The target is an F5/8 type C domain-containing protein from Comamonadaceae.

Target sequence: MATTTKASLVNVALNKPATQSSVSRWSKPDEAGMAVNGIKSGEYSFHTDLEANPWWQVDLQEIFPITSLRIFNRGAKGSTTADRAKSLTVLISNDQARWEKIYSGGLSFGGELDGAPLILNTRGSKARYVRLQLEEKNYLHIDEVEIYTEVAKKGTAGKKKPAAKK

Starting nanobody, numbered sequentially along the chain: EVQLQASGGGLVQPGGSLRLSCAASGITGSIDFMSWYRQAPGKQREVVATIFRSGVTRYQDSVEGRFTISRDMAKNTVYLQMNSLKPEDTAVYFCNAAVQGYTLDEYWGQGTQVTVSS

Structure prediction before any mutation:
Amino acid sequence: MATTTKASLVNVALNKPATQSSVSRWSKPDEAGMAVNGIKSGEYSFHTDLEANPWWQVDLQEIFPITSLRIFNRGAKGSTTADRAKSLTVLISNDQARWEKIYSGGLSFGGELDGAPLILNTRGSKARYVRLQLEEKNYLHIDEVEIYTEVAKKGTAGKKKPAAKK
Amino acid sequence: EVQLQASGGGLVQPGGSLRLSCAASGITGSIDFMSWYRQAPGKQREVVATIFRSGVTRYQDSVEGRFTISRDMAKNTVYLQMNSLKPEDTAVYFCNAAVQGYTLDEYWGQGTQVTVSS
Repeated sequence: MATTTKASLVNVALNKPATQSSVSRWSKPDEAGMAVNGIKSGEYSFHTDLEANPWWQVDLQEIFPITSLRIFNRGAKGSTTADRAKSLTVLISNDQARWEKIYSGGLSFGGELDGAPLILNTRGSKARYVRLQLEEKNYLHIDEVEIYTEVAKKGTAGKKKPAAKK
Repeated sequence: EVQLQASGGGLVQPGGSLRLSCAASGITGSIDFMSWYRQAPGKQREVVATIFRSGVTRYQDSVEGRFTISRDMAKNTVYLQMNSLKPEDTAVYFCNAAVQGYTLDEYWGQGTQVTVSS
């Protein structure tokens, strides 16, 4: 029987370049990056227009073995605006040509407001690009996306400090 | 250090009930949430139920209405009450805790077998 195991994780999405499929009149083009700036308000950071299959995407700038993701919605689980994201799919890619779907929706989830974000355990799937996409005509609006990889264990190896972020 | 002690598994007939427990000790950071996962043979581990620090709960669709996650804050223990068990619920069930400190730390307890068969 196994004992309790531990994984120490670091957010590799923090301050990485992000893009979105469209920009609504309620937001600006540079706000896609605010979904990875480490600031969770309980509101949206980016907002697409009303369109079929809207998406948001981050470039992690290198391939990581992704351990888990946390997706912080606008509002609380079950609210009308939060549930626009109920059809959310999550896709990963190394080259933006071939995409693997790692989550196919169906869960109501919230974010900072209710403390109940979407949490996905991905067990080390490799990705450079991570995309959130709705599979319907709707608005996509998300507060923050955190993407975790496991910190390497090297016994007495030096400790890693988080870098200062804006 | 941190220990997650899961118990309560067993063999049960379809329609029966089981109650799983997971006691957490040694935690020095803030617990963001605790979850039960399960893994059937040849399948990926999947989340079954989560209870967040706020008290909000979330369930996999296939168990909602049948399973209930709850907690005893004084004992740092979460429970999974499993009712109306079906053969497809057969799996090893794992307790998981996510703890925010300097790094985000995820802990996994040892599994407990749940077998639903006639």

The structures and effects described here are predictions from a structural model and have not been tested by experiment.

## Mutant 1: V56M

Swapping V56 in the nanobody's CDR2 for methionine makes the modelled interaction weaker. Valine packs against A116 in a target loop, whereas methionine only brushes A116 and nearby D114. A short, branched side chain seems to fit here better than a long, flexible one. The starting design remains the baseline.

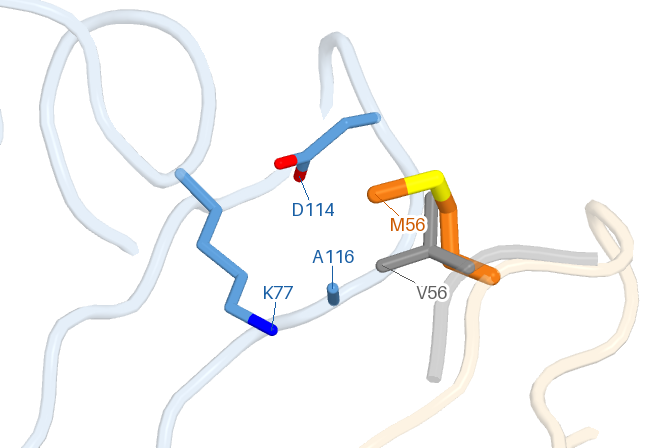
V56M near target residues D114 and A116, with the old side chain in gray, the new one in orange and the target's residues in blue. In every panel, a dashed line is a polar contact in that particular model; only those that persist from model to model count as bonds in the text.

## Mutant 2: R58K

R58K, also in CDR2, is predicted to destabilize the complex. Arginine donates a hydrogen bond to the backbone of target P117. Lysine keeps the positive charge but loses that bond, and only grazes the target's K77, L107, L118 and I119. It may be that lysine brings a long, charged chain into the interface without a bond to compensate. R58 stays.

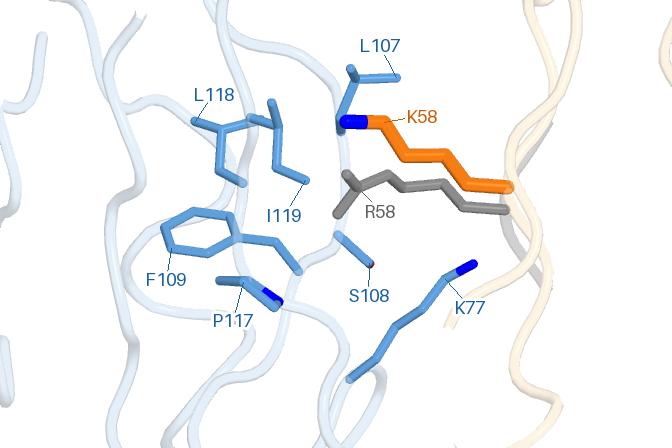
R58K beside target residues K77, P117, L118 and I119.

## Mutant 3: A98L

With A98L in CDR3, the modelled interaction gets much weaker. Alanine makes only marginal contact with target R70, and the model cannot place the leucine mutant reliably. There may be too little room for a larger side chain, though this cannot be checked without a dependable structure. The swap is dropped.

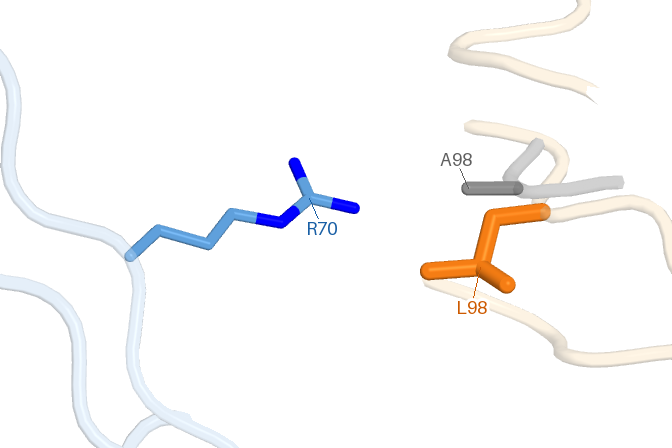
A98L next to target R70.

## Mutant 4: S54Y

The CDR2 swap S54Y is predicted to stabilize the complex. Serine hydrogen-bonds to the backbone of target D114, and tyrosine gives up that bond to lie against D114 and G115. Glycine leaves the loop's backbone exposed, offering a surface for a flat ring, and this packing probably outweighs the lost bond. The mutant becomes the baseline.

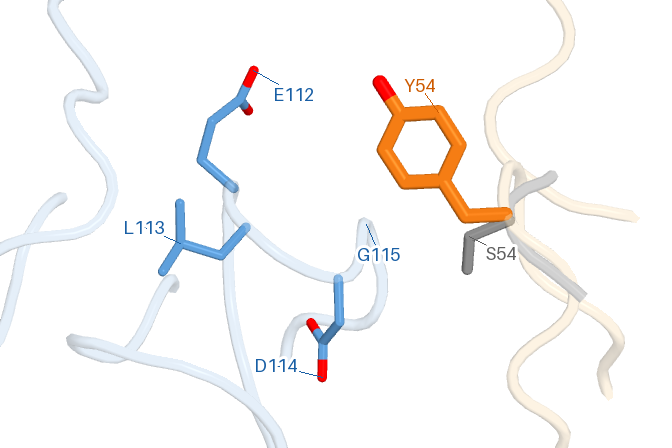
S54Y at the target loop containing D114 and G115.

## Mutant 5: L104V

L104V in CDR3 greatly weakens the modelled interaction. Leucine pairs its backbone with that of target L9, while its side chain rests against L9, R70 and Y148. With valine, the binding geometry becomes uncertain. Both residues are hydrophobic, but valine is shorter and may not reach across this patch. The baseline keeps L104.

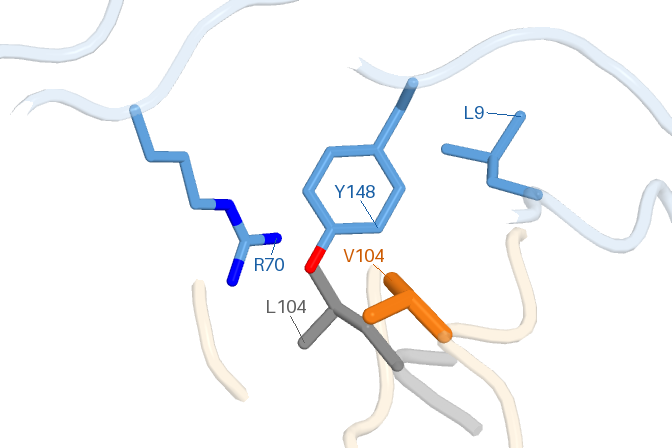
L104V among target residues L9, R70 and Y148.

## Mutant 6: D105N

A large destabilization is predicted for D105N, at the next CDR3 position. Aspartate packs against target K6, forms a salt bridge with it and hydrogen-bonds to S8. The asparagine mutant yields no trustworthy arrangement of the two proteins. Since asparagine is nearly the same shape but neutral, the missing negative charge is the likely cause. D105 is retained.

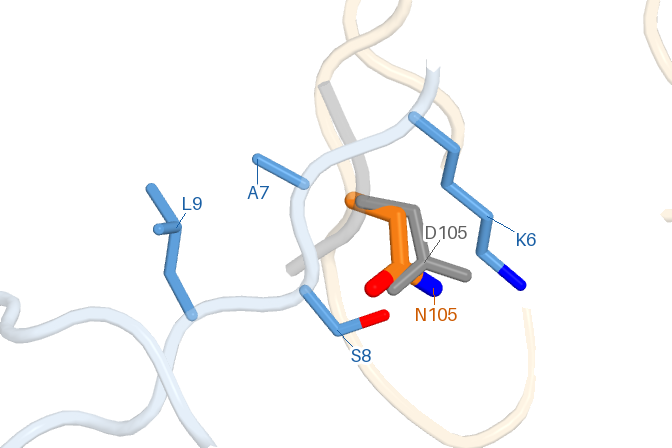
D105N near target K6 and S8, with the mutant laid onto the baseline's pose.

## Mutant 7: Y107D

The modelled interaction also gets much weaker with Y107D in CDR3. The tyrosine lies against target T4 and K6, and with aspartate the model settles on no clear binding mode. An acid near a lysine might look attractive, but the ring's broad contact with the threonine and the lysine appears to matter more. The swap is discarded.

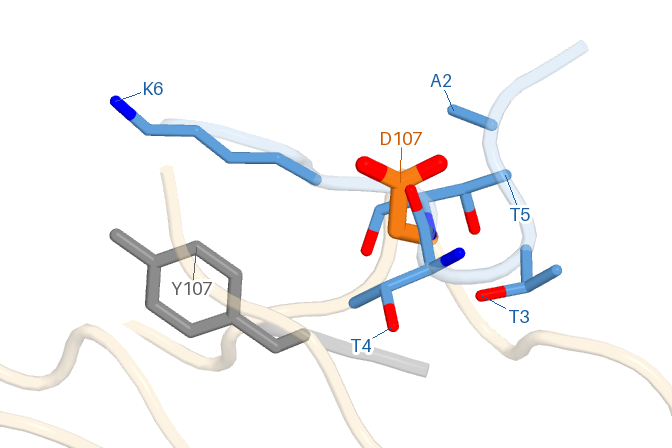
Y107D near target T4 and K6, with the mutant superposed on the baseline's pose.

## Mutant 8: F52L

Replacing F52 in CDR2 with leucine is predicted to destabilize the complex. Phenylalanine spans the target's G115, A116 and P117, along with I119 in the adjoining strand. Leucine holds on to A116 alone. It preserves the hydrophobic character but apparently lacks the breadth to cover this surface, so F52 stays.

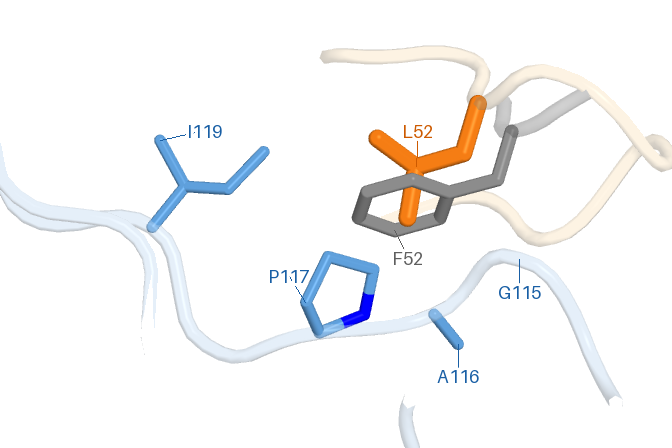
F52L facing target G115, A116, P117 and I119.

## Mutant 9: Y54N

Y54N, at the CDR2 position changed earlier, makes the modelled interaction much weaker. The tyrosine packs against target D114 and G115, while the asparagine mutant cannot be positioned with any certainty. Like the original serine, asparagine is small and polar, and neither matches tyrosine. This supports the idea that the ring's surface is what helps. Y54 remains in the baseline.

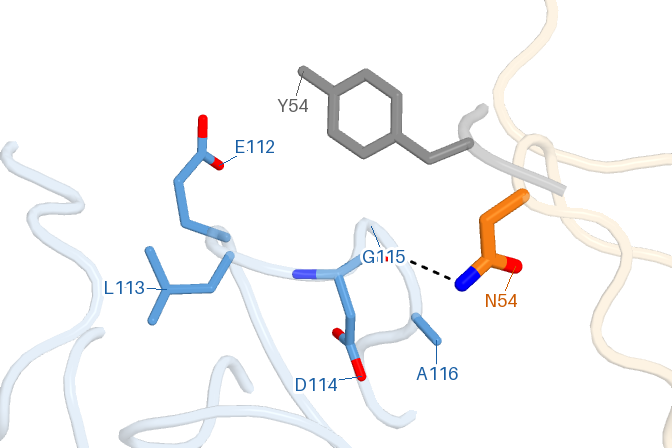
Y54N beside target D114 and G115.

## Mutant 10: E106D

Shortening E106 in CDR3 to aspartate is predicted to destabilize the complex. Both residues pair their backbone with that of target A7, but only glutamate also packs against L9. The charge is unchanged, so glutamate's extra methylene group probably matters as a source of contact with the leucine. E106 is kept.

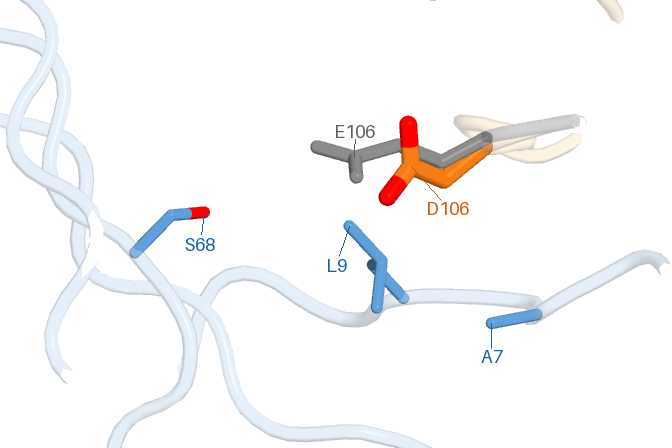
E106D near target A7 and L9.

## Mutant 11: F52T

With F52T in CDR2, the modelled interaction is far weaker. Phenylalanine's packing on target G115, A116, P117 and I119 shrinks to a faint contact with G115. Elsewhere, the nanobody's framework residue Q44 loses its contact with target R123. A small, polar side chain likely leaves this largely nonpolar patch uncovered. The baseline is unchanged.

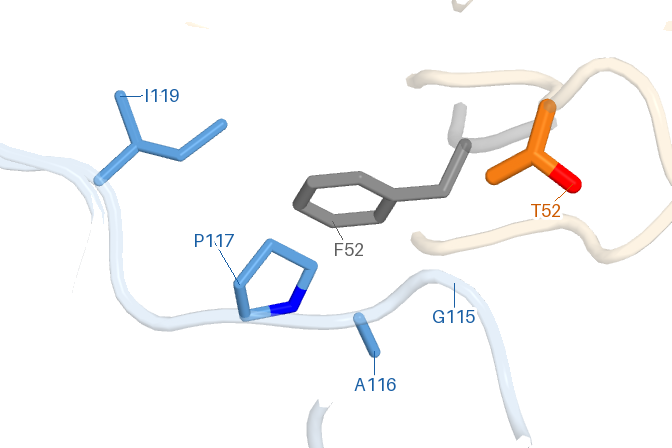
F52T opposite target G115, A116, P117 and I119.

## Mutant 12: F52V

F52V is likewise predicted to destabilize the complex strongly. Valine packs against target G115 but reaches none of phenylalanine's other partners. It resembles threonine in shape and has no hydroxyl, so polarity alone is unlikely to explain the previous result. Size looks more important, with the larger leucine costing less than either. F52 is again retained.

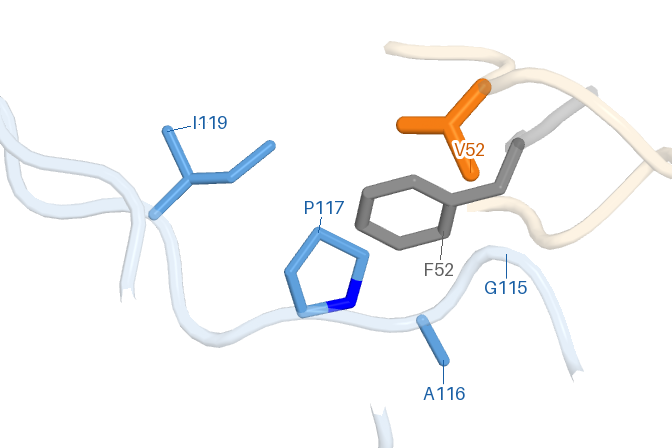
F52V with target G115, A116, P117 and I119.

## Mutant 13: R53Y

The CDR2 swap R53Y sharply weakens the modelled interaction. Arginine forms a salt bridge with target E112, which neutral tyrosine cannot reproduce, and the mutant's placement on the target is unreliable. Although a ring helps at neighbouring position 54, this position seems to need a positive charge. R53 stays.

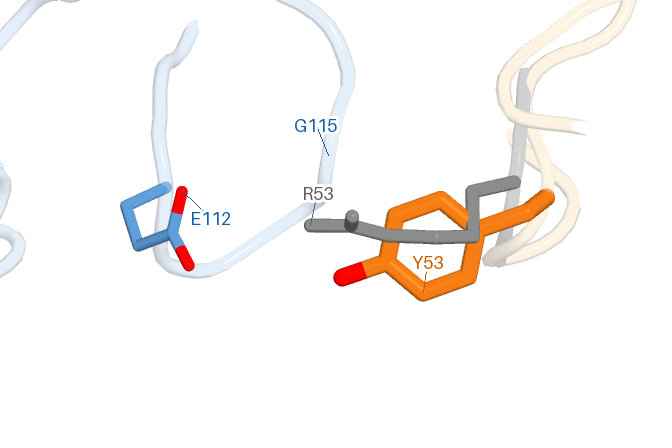
R53Y near target E112 and G115, with the mutant overlaid on the baseline's pose.

## Mutant 14: L104Y

L104Y in CDR3 makes the modelled interaction stronger. Tyrosine keeps the backbone pairing with target L9 and the packing against L9 and Y148. It gives up leucine's packing on target R70, and the nanobody's CDR1 residue D32 loses its salt bridge to that arginine. The contacts alone do not explain the gain, though a larger aromatic side chain may cover L9 and Y148 better, which would fit the result with valine. The new baseline carries S54Y/L104Y.

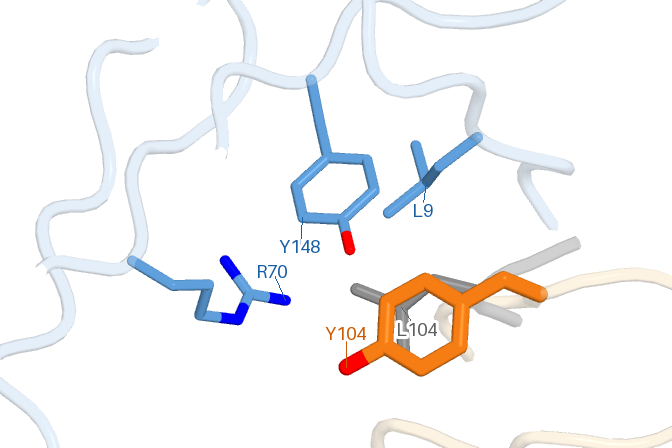
L104Y among target residues L9, R70 and Y148.

## Mutant 15: A98S

A98S in CDR3 is predicted to destabilize the complex greatly. Where alanine scarcely meets target R70, serine hydrogen-bonds to it, and the salt bridge from nanobody D32 to R70 returns. However, Y104 no longer packs against target L9, and framework residue L4 loses its packing on target T4. The new polar contacts may come at the price of a poorer fit along the target's N-terminal segment. As with leucine, adding to alanine's side chain seems disruptive, and A98 is kept.

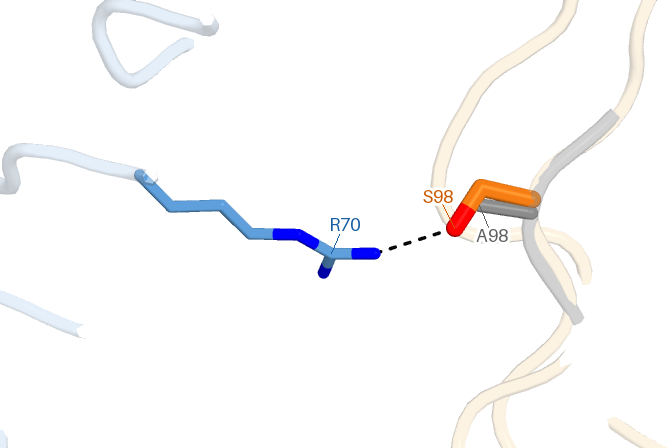
A98S beside target R70.

## Mutant 16: R58S

The modelled interaction gets stronger with R58S in CDR2. In the baseline, arginine hydrogen-bonds to the backbone of target A116 and P117, whereas serine makes only a glancing contact with K77. These contacts do not account for the improvement. One possibility is that a long, positive side chain near target K77 carries a cost, which arginine partly repays through hydrogen bonds, lysine does not repay, and serine avoids. The swap is carried forward.

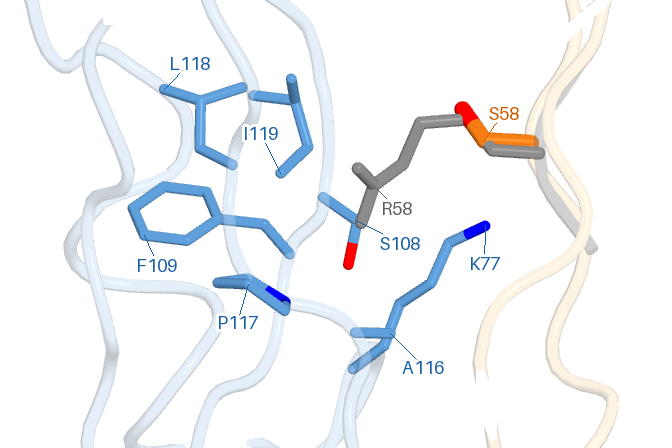
R58S near target K77, A116 and P117.

## The resulting design

The best design carries S54Y/R58S/L104Y. Its modelled interaction is much stronger than that of the starting nanobody, and its interface is predicted with confidence.

Final sequence: EVQLQASGGGLVQPGGSLRLSCAASGITGSIDFMSWYRQAPGKQREVVATIFRYGVTSYQDSVEGRFTISRDMAKNTVYLQMNSLKPEDTAVYFCNAAVQGYTYDEYWGQGTQVTVSS

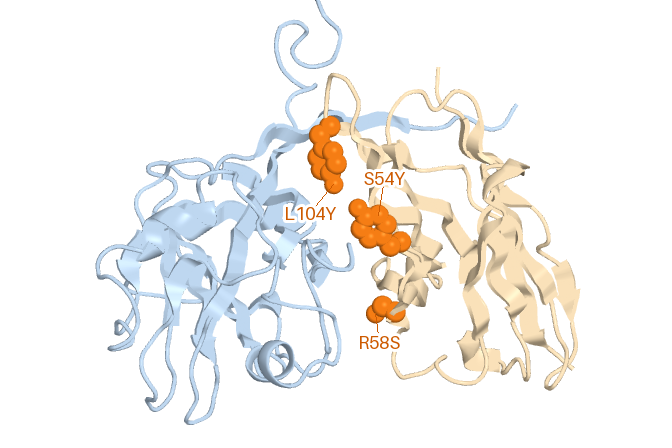
The whole final complex, with the target in pale blue, the nanobody in pale orange and the side chains that differ from the start as orange spheres.

## What the predictions favor

The predictions favor a binder that runs alongside the target's N-terminal strand. Nanobody Y104, E106 and W108 pair their backbones with target L9, A7 and T5. The preferred side chains here are a large aromatic at 104, an acid at 105 for target K6, glutamate's length at 106 to reach L9, and a ring at 107 against T4 and K6. In the final model, Y104 also hydrogen-bonds to target R70.

The other main surface is the target loop from E112 to P117, together with I119. Here CDR2 does best with a broad ring at 52, arginine at 53, tyrosine at 54, compact valine at 56 and small serine at 58. In the final model, the backbone of nanobody T57 also hydrogen-bonds to target K77. Nanobody F33 packs against target R70 and I119, and Y37 against N121, although neither position was varied.

The predictions argue against shrinking the side chains at nanobody positions 52, 54, 104, 106 and 107, removing the charges at 53 and 105, or enlarging A98. Extra hydrogen bonds and salt bridges are not favored for their own sake: each retained swap gives up a polar contact, while A98S adds such contacts, loses packing and fares much worse.